Scientist: How does this 81-residue minibinder sit on its target, a short-chain alcohol dehydrogenase?

Target: MSNKWTAADVPDQTGRVAVVTGANSGLGFDTAAVLADKGAHVVLAVRNLDKGKEAADRITSKSPNAVVSLQELDLTSLDSVRTAADQLRADYPRIDLLINNAGVMYVPTRESTKDGFEMQLGTNHLGAFALTGQLLDNMLPVEGSRVIAVSSVGHRILARIHFDDLQLERKYNRVEAYGQSKLANLLFTYELQRRLAAKGTPTIAAAAHPGFSDTELMRHLPGFIPDFIWRALTQPADMGALPILRAATDPNVQGGQYYGPDGIGEVRGHPKVVESSAQSHDEGLQRRLWTVSEELTGVTFPV

Starting binder: FAEAFKKVAREIIKEADDNDDTIAMKKQLRKRIKKYDDLVEAGDEENAKKQYDLLSAAVRLAIGLMMLEAKDKEEKEDKNN

Computed backbone of the complex, before any changes:
């Protein structure tokens, strides 16, 4: 394959600060580990500091010169987000990368965050929205700075923004809730990019999705789906991190681009620019979600 | 394997137990299969390919849903002692 972008293609990250949410495991860890190996000062923004320390130790074990710091962050709590943002602004006056990787998928029954938000929307979108808005002042003056959202193919499936019941109080379906939250990631990214460009800042916003990564859920694979089919339809987490890494680091990325795997169905393969759903590009939906998100979080962006 | 996702989708529709979540996913799978087949019959290769990509995404999400439901059932067991 002549267009094989891999972790080796990540440019030197020396002198850069990268905040990665949900970085103690999975895609967040693999993303953080590559950035650290390339010389970035990586901040693992995690809910569980013990797991964060284990992840940091794993990174420095493999990359002895890596600089890794921890930040406690609970995206289900706007108070935790505010506290984390205050600490991050104080500790890192210049932030090069914010990678909003943390999320939850398919919460079985409707649960509320500490702020009364439906759990998937609250964690995957509103928490990340609030964090980004409170860090952006430390990013806007930084050449080459980027905000990266992690979406999913799920933004295409049973997905819409339920403006009449954002919190899904009347009817909850875990697939619809996930789809709403992942569509929200894209709507947010495209509106943020428009605002960044209008202000003339060097900061860009872009999005990525990992395809489908090999997970600990493998042992729950339905028996009628053979393991070799599953392996053909999934990829290891290090491959799933490549669209995120490309969106974050490739000098050729343009604001508003969406990266995903190049294989059939965007399930696996190397990262390329891919298309998102038509509704994700609806500027009316983008602006409306932005207004509601500011109201719900109490966070106003400097753009 | 252009047809692999269609075969898996049919197996999911046939084999997965019905609940509110899987019924919704089965409806999506049936819709994507029908749209794909119609576009192939019409000779619209470009749109058939786009529809097949949507079908594959729906298949992946359906499998993920079934795996999480199986995990949820397993976790009801008390593992002390």
């Amino acid at each position: 394959m002549s267009n094989k972008w891999t972790a080796a293609d990540v440019p030197d990250q020396t002198g850069r600060v990268a905040v990665v949410t949900g970085a103690n495991s999975g895609l967040g860890f693999d993303t953080a580990a590559v950035l650290a190996d390339k010389g970035a000062h990586v901040v693992l923004a995690v809910r569980n500091l013990d797991k964060g320390k284990e992840a940091a130790d794993r990174i420095t074990s493999k990359s002895p010169n890596a600089v890794v710091s921890l930040q406690e962050l609970d995206l289900t709590s706007l108070d935790s987000v505010r506290t984390a943002a205050d600490q991050l602004r104080a500790d890192y006056p210049r932030i090069d990368l914010l990678i909003n990787n943390a999320g939850v998928m398919y919460v079985p029954t409707r649960e509320s965050t500490k702020d009364g938000f439906e759990m998937q929307l609250g964690t995957n979108h509103l928490g990340a929205f609030a964090l980004t808005g409170q860090l952006l002042d430390n990013m806007l003056p930084v050449e080459g700075s980027r905000v990266i959202a992690v979406s999913s193919v799920g933004h295409r499936i049973l997905a819409r923004i339920h403006f009449d019941d954002l919190q899904l109080e009347r009817k909850y379906n875990r697939v619809e809730a996930y789809g709403q939250s992942k569509l929200a990631n894209l709507l947010f990214t495209y509106e943020l990019q428009r605002r960044l460009a209008a202000k003339g800042t060097p900061t860009i916003a872009a999005a990525a999705h990992p395809g489908f990564s090999d997970t600990e859920l493998m042992r729950h694979l339905p028996g009628f789906i053979p393991d070799f089919i599953w392996r053909a339809l999934t990829q290891p987490a290090d491959m799933g991190a490549l669209p995120i890494l490309r969106a974050a680091t490739d000098p050729n990325v343009q604001g508003g681009q969406y990266y995903g795997p190049d294989g059939i169905g965007e399930v696996r393969g190397h990262p390329k620019v891919v298309e998102s759903s038509a509704q994700s590009h609806d500027e009316g939906l983008q602006r409306r979600l932005w207004t509601v998100s500011e109201e719900l979080t109490g966070v106003t962006f400097p753009v | 394997f252009a047809e692999a996702f269609k075969k898996v989708a049919r197996e999911i529709i046939k084999e997965a137990d019905d609940n509110d979540d899987t019924i919704a996913m089965k409806k999506q799978l049936r819709k994507r299969i029908k749209k794909y087949d119609d576009l192939v019959e019409a000779g619209d290769e470009e749109n058939a390919k786009k529809q097949y990509d949507l079908l594959s995404a729906a298949v992946r999400l359906a499998i993920g849903l079934m795996m999480l439901e199986a995990k949820d059932k397993e976790e009801k067991e008390d593992k002390n002692n």

Colleague: Its third helix makes most of the contacts, lying against largely hydrophobic target loops and helices. The first helix meets the target's Phe224, Ile229 and Leu233, and the second lies by its Ile157 and Val175. All structures and binding effects here are predictions, not experimental results. Each trial modifies the best design so far, called the reference, and is compared with it.

Scientist: What does Leu65Trp do?

Colleague: Leu65, in the binder's third helix, rests against the target's Tyr106, Arg174 and Val175. With tryptophan, predicted affinity is lower. The variant cannot be placed reliably, so its contacts are unknown, but the double ring may be too bulky here.

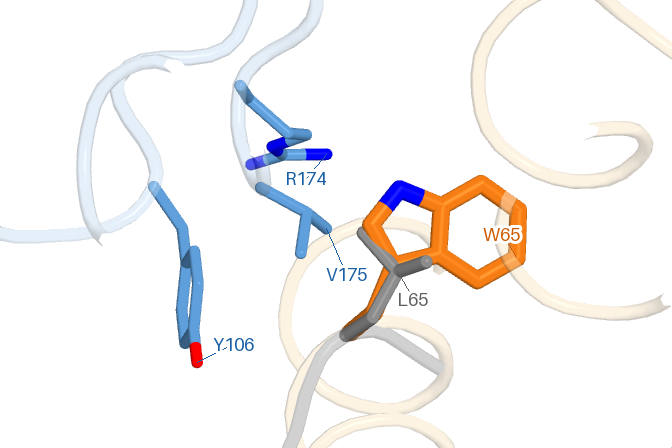
Leu65Trp, with the old side chain gray, the new one orange, and target residues Tyr106, Arg174 and Val175 blue. The close-ups each come from a single predicted structure, whose polar contacts are dashed; some don't hold up in repeat predictions, and the text doesn't count them.

Scientist: And Met66Phe, next door?

Colleague: Met66 touches the target's Pro222 and Phe224. Predicted affinity is about the same, so methionine stays. The ring keeps Pro222 and loses Phe224, suggesting some tolerance in how a hydrophobic residue covers this loop.

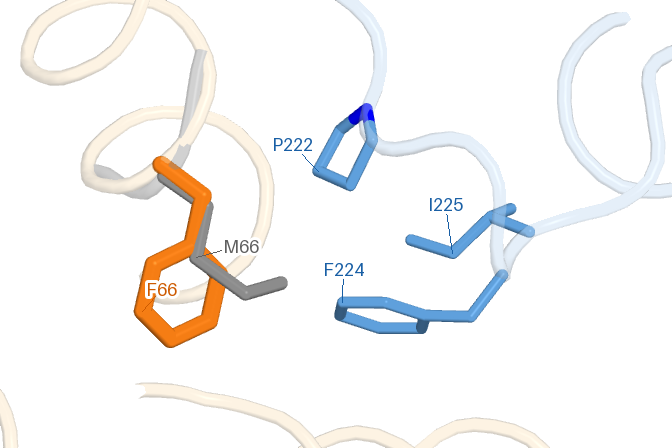
Met66Phe beside target residues Pro222, Phe224 and Ile225.

Scientist: What about Lys71Tyr?

Colleague: Lys71, further along that helix, leans on the target's His220. The change lowers predicted affinity and leaves the binding arrangement uncertain. A rigid ring may fit poorly where flexible lysine can bend.

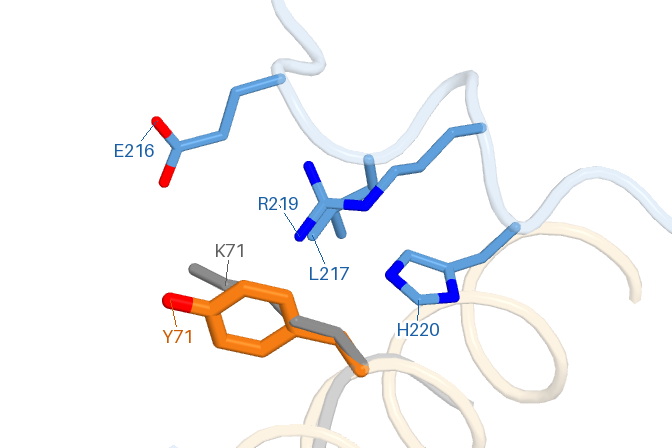
Lys71Tyr with target residues Glu216, Leu217, Arg219 and His220.

Scientist: Back at position 65, how does Leu65Arg fare?

Colleague: The reference still has leucine against the target's Tyr106, Arg174 and Val175. Predicted affinity is lower with arginine, and no dependable placement emerges. Repulsion from Arg174 could contribute, though both replacements may simply outgrow a space that suits leucine.

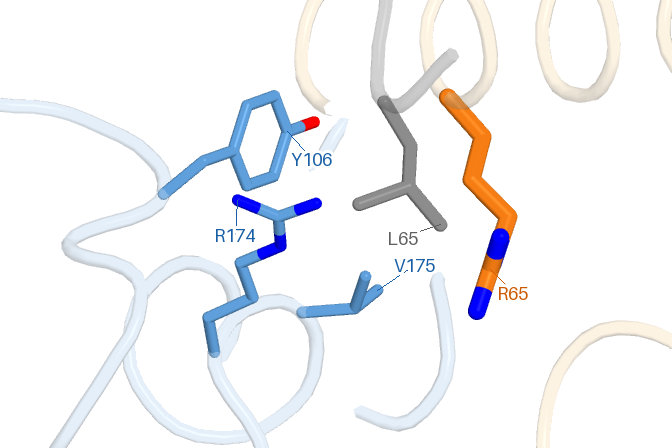
Leu65Arg with target residues Tyr106, Arg174 and Val175.

Scientist: What happens with Leu61Arg?

Colleague: Leu61, a turn earlier, nestles against the target's Val153, Gly154 and Ile157. Predicted affinity is far lower. There is no trustworthy structure for this complex, but burying a charge against that nonpolar patch would probably be costly.

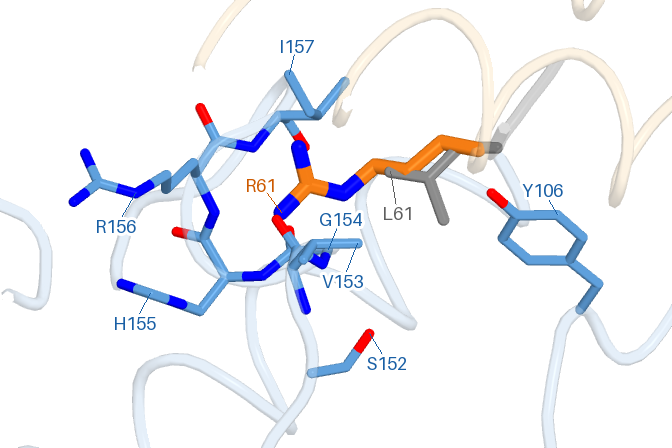
Leu61Arg, laid onto the earlier design's pose, with target residues Val153, Gly154 and Ile157.

Scientist: And Ile63Arg?

Colleague: Ile63, also in the third helix, meets the target's Ile225 and Trp230. This variant has far lower predicted affinity, and its position on the target is unresolved. Arginine would presumably have to shed water there without finding a compensating charge.

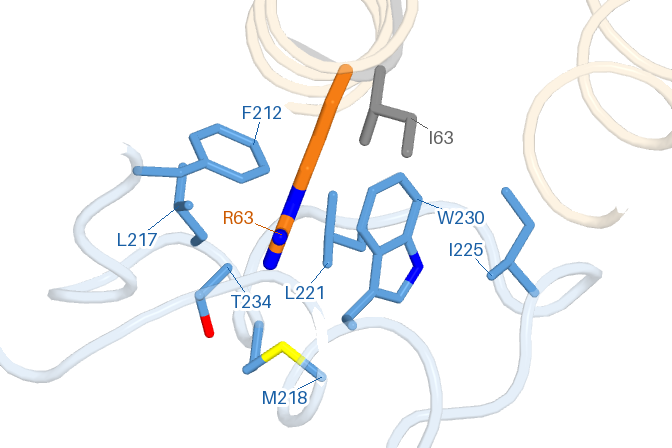
Ile63Arg among target residues Leu221, Ile225 and Trp230.

Scientist: What does Ala57Ile do?

Colleague: Ala57, earlier in the same helix, touches the target's Val153. Isoleucine gives higher predicted affinity and joins the reference. It keeps Val153 and reaches the target's Ile157 and Gly265, probably filling space that alanine leaves empty. Elsewhere, the binder's Ala4 and Phe5 gain contact with target Ile229, while its Leu61 loses target Gly154, so the effect may not be purely local.

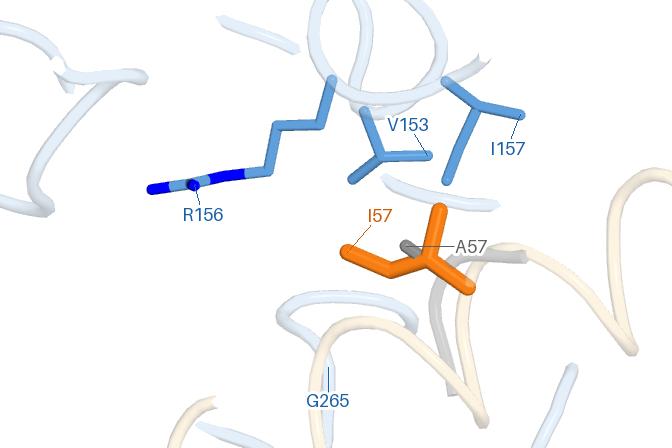
Ala57Ile with target residues Val153, Ile157 and Gly265.

Scientist: How about Asp72Glu?

Colleague: In the reference, Asp72, late in the third helix, forms a salt bridge with the target's Arg174. Predicted affinity is higher, and the change is carried forward. Glutamate retains the bridge and touches the target's Pro108, as aspartate does in the starting design. Its extra methylene may make both partners easier to reach.

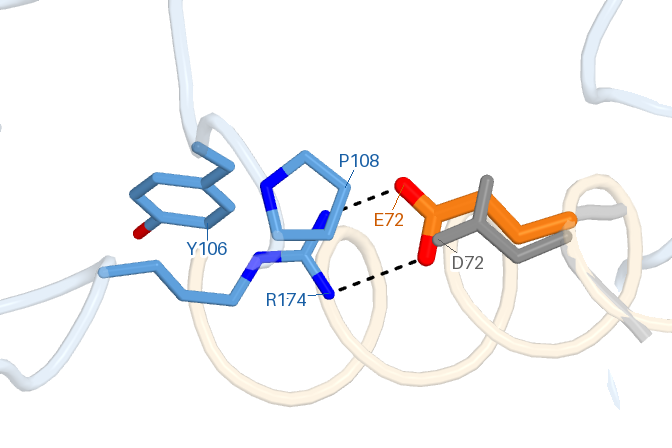
Asp72Glu near target residues Tyr106, Pro108 and Arg174.

Scientist: And Arg60Lys?

Colleague: Arg60, in the third helix, lies against the target's Phe212, Trp230 and Leu233, and hydrogen-bonds to the Leu233 backbone. Lysine lowers predicted affinity. It touches target Phe212, Leu233 and Val267, but loses Trp230 and the hydrogen bond. The charge is unchanged, so arginine's reach and flat, hydrogen-bonding tip probably matter.

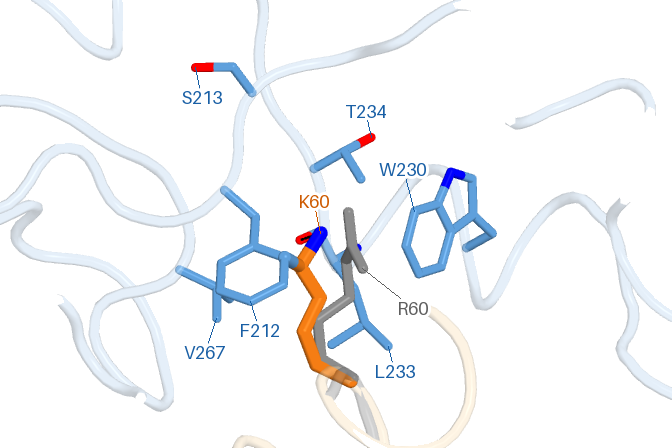
Arg60Lys with target residues Phe212, Trp230, Leu233 and Val267.

Scientist: What comes of Leu68Ala?

Colleague: Leu68, on the same helix, contacts the target's Tyr106, Arg174 and Leu217. Predicted affinity is essentially unchanged, and the reference keeps leucine. Alanine only grazes those residues. Meanwhile the binder's Leu61 backbone gains a hydrogen bond to target Tyr106, and its Arg60 loses the one to target Leu233. The shifts may offset one another, but the contacts offer no clear explanation.

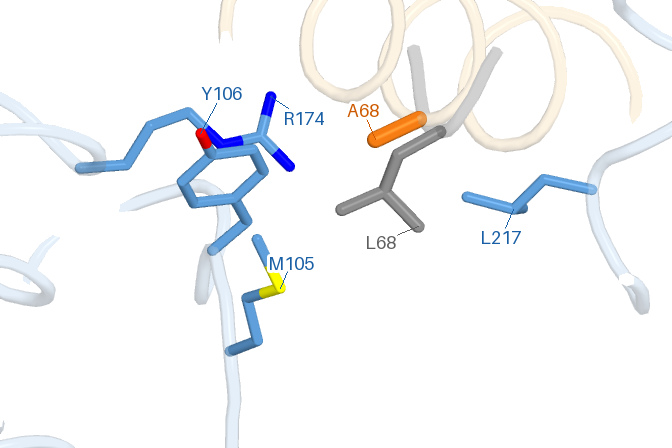
Leu68Ala beside target residues Tyr106, Arg174 and Leu217.

Scientist: What about Phe5Trp, in the first helix?

Colleague: Phe5 sits against the target's Ile229 and Leu233. Predicted affinity comes out lower. Tryptophan keeps only Ile229, and the binder's Arg60 trades target Phe212 and Trp230 for Gly265 and Val267. The larger ring may nudge the binder into a poorer fit.

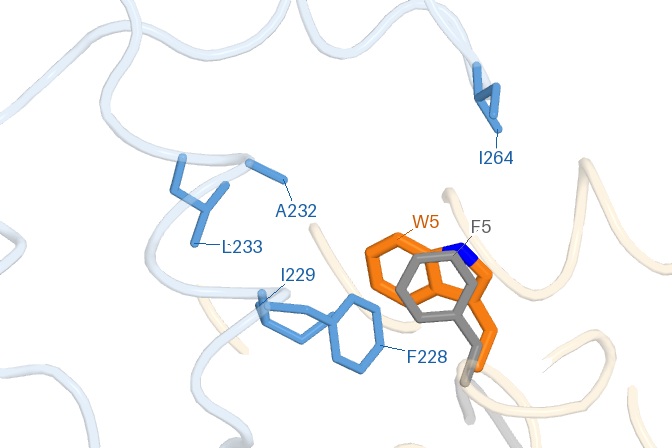
Phe5Trp with target residues Phe228, Ile229 and Leu233.

Scientist: And Ala24Glu, in the second?

Colleague: Ala24 just brushes the target's Leu158 and Asn173. This trial gives lower predicted affinity. Glutamate contacts Leu158 and forms a salt bridge with target Lys171, but also approaches the target's negatively charged Glu176, while binder Glu72 loses target Pro108. Repulsion and lost packing plausibly outweigh the new bridge.

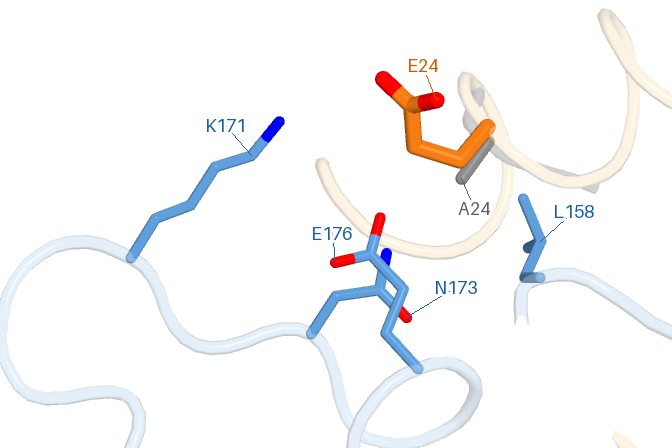
Ala24Glu with target residues Leu158, Lys171, Asn173 and Glu176.

Scientist: How does Met67Ser fare?

Colleague: Met67 reaches from the third helix to the target's Leu217, His220, Leu221 and Trp230. With serine, predicted affinity is lower. It still touches Leu217 and His220 and hydrogen-bonds to their backbone, but falls short of Leu221 and Trp230. Binder Arg60 also loses its hydrogen bond. The new polar contacts apparently cannot replace a long hydrophobic side chain.

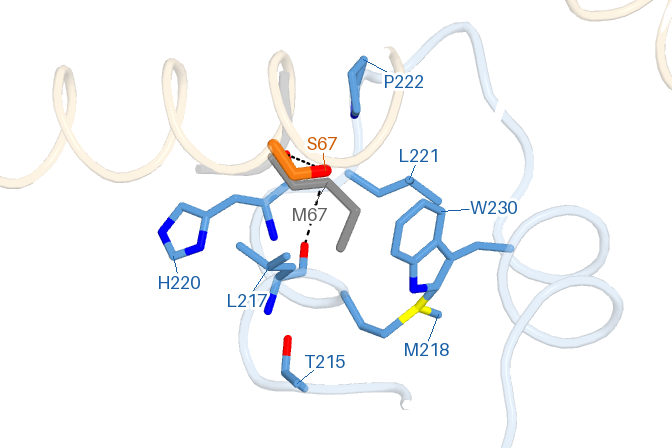
Met67Ser among target residues Leu217, His220, Leu221 and Trp230.

Scientist: What does Ser56Val do?

Colleague: Ser56, in the third helix, makes only glancing contact with the target's Leu233, Ile264 and Gly265. Predicted affinity is higher, and this variant becomes the reference. Valine settles against Ile264 and Gly265, where its methyl groups probably cover nonpolar surface better than serine's hydroxyl.

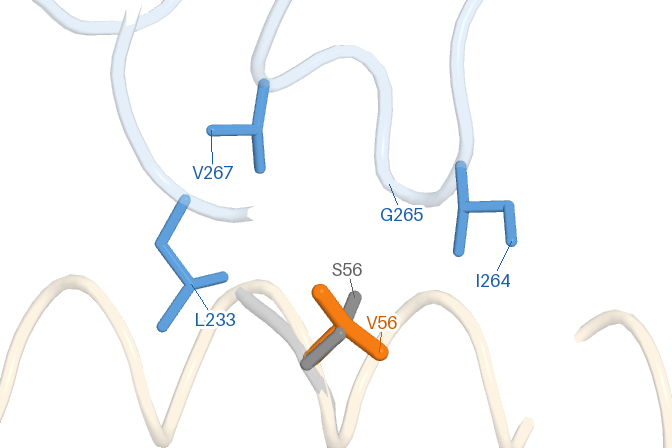
Ser56Val near target residues Leu233, Ile264 and Gly265.

Scientist: And Met25Tyr?

Colleague: Met25, in the second helix, lies against the target's Ile157 and Val175. Tyrosine makes predicted affinity lower. It finds no consistent contact with the target, while binder Asp21 loses its hydrogen bond to the target's Arg174 backbone and binder Leu65 loses Val175. The stiff ring may be unable to follow methionine's path.

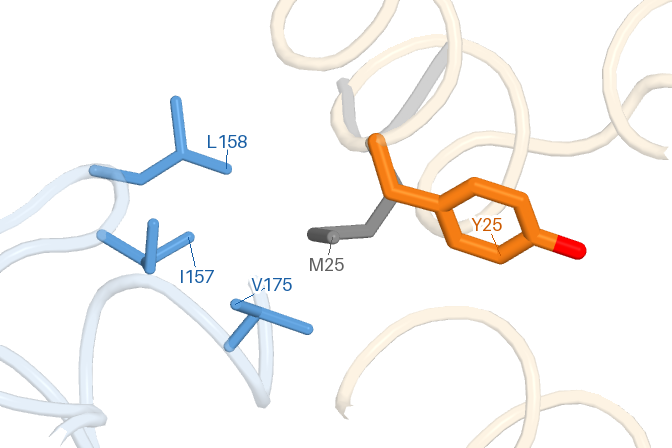
Met25Tyr with target residues Ile157, Leu158 and Val175.

Scientist: Which design ranks best overall?

Colleague: The one carrying Ser56Val+Ala57Ile+Asp72Glu. Its predicted affinity is far higher than the starting design's, and its interface is modelled with confidence.

Its sequence: FAEAFKKVAREIIKEADDNDDTIAMKKQLRKRIKKYDDLVEAGDEENAKKQYDLLVIAVRLAIGLMMLEAKEKEEKEDKNN

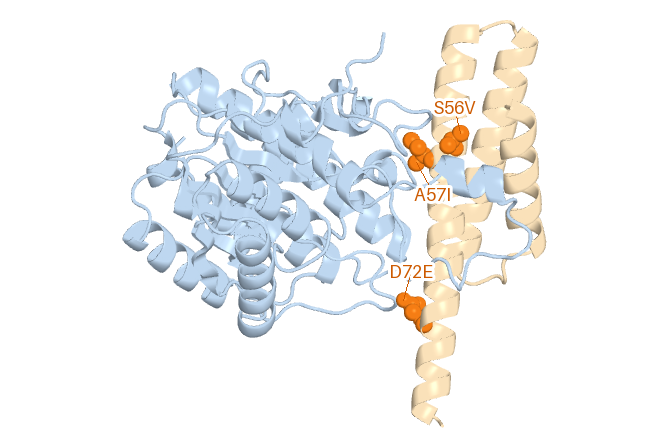
The whole final complex, with the target pale blue, the binder pale orange, and the side chains from Ser56Val+Ala57Ile+Asp72Glu as orange spheres.

Scientist: So what does this target want from a binder?

Colleague: The predictions favor a third helix with well-fitted hydrophobic side chains: Val56 and Ile57 by the target's Ile264, Gly265 and Val153, Leu61 by its Ile157, Leu65 by its Tyr106 and Val175, and Ile63 and Met67 by its Trp230. Among charged binder residues, they prefer arginine to lysine at 60, and glutamate to aspartate at 72, opposite target Arg174. Binder positions 66 and 68 are more forgiving, at least of the changes tried.

They disfavor arginine at binder positions 61, 63 and 65, serine at 67, and glutamate at 24, near target Glu176. Added bulk has to fit, too: Phe5, Met25, Leu65 and Lys71 each give higher predicted affinity than the larger aromatic residue tried in their place.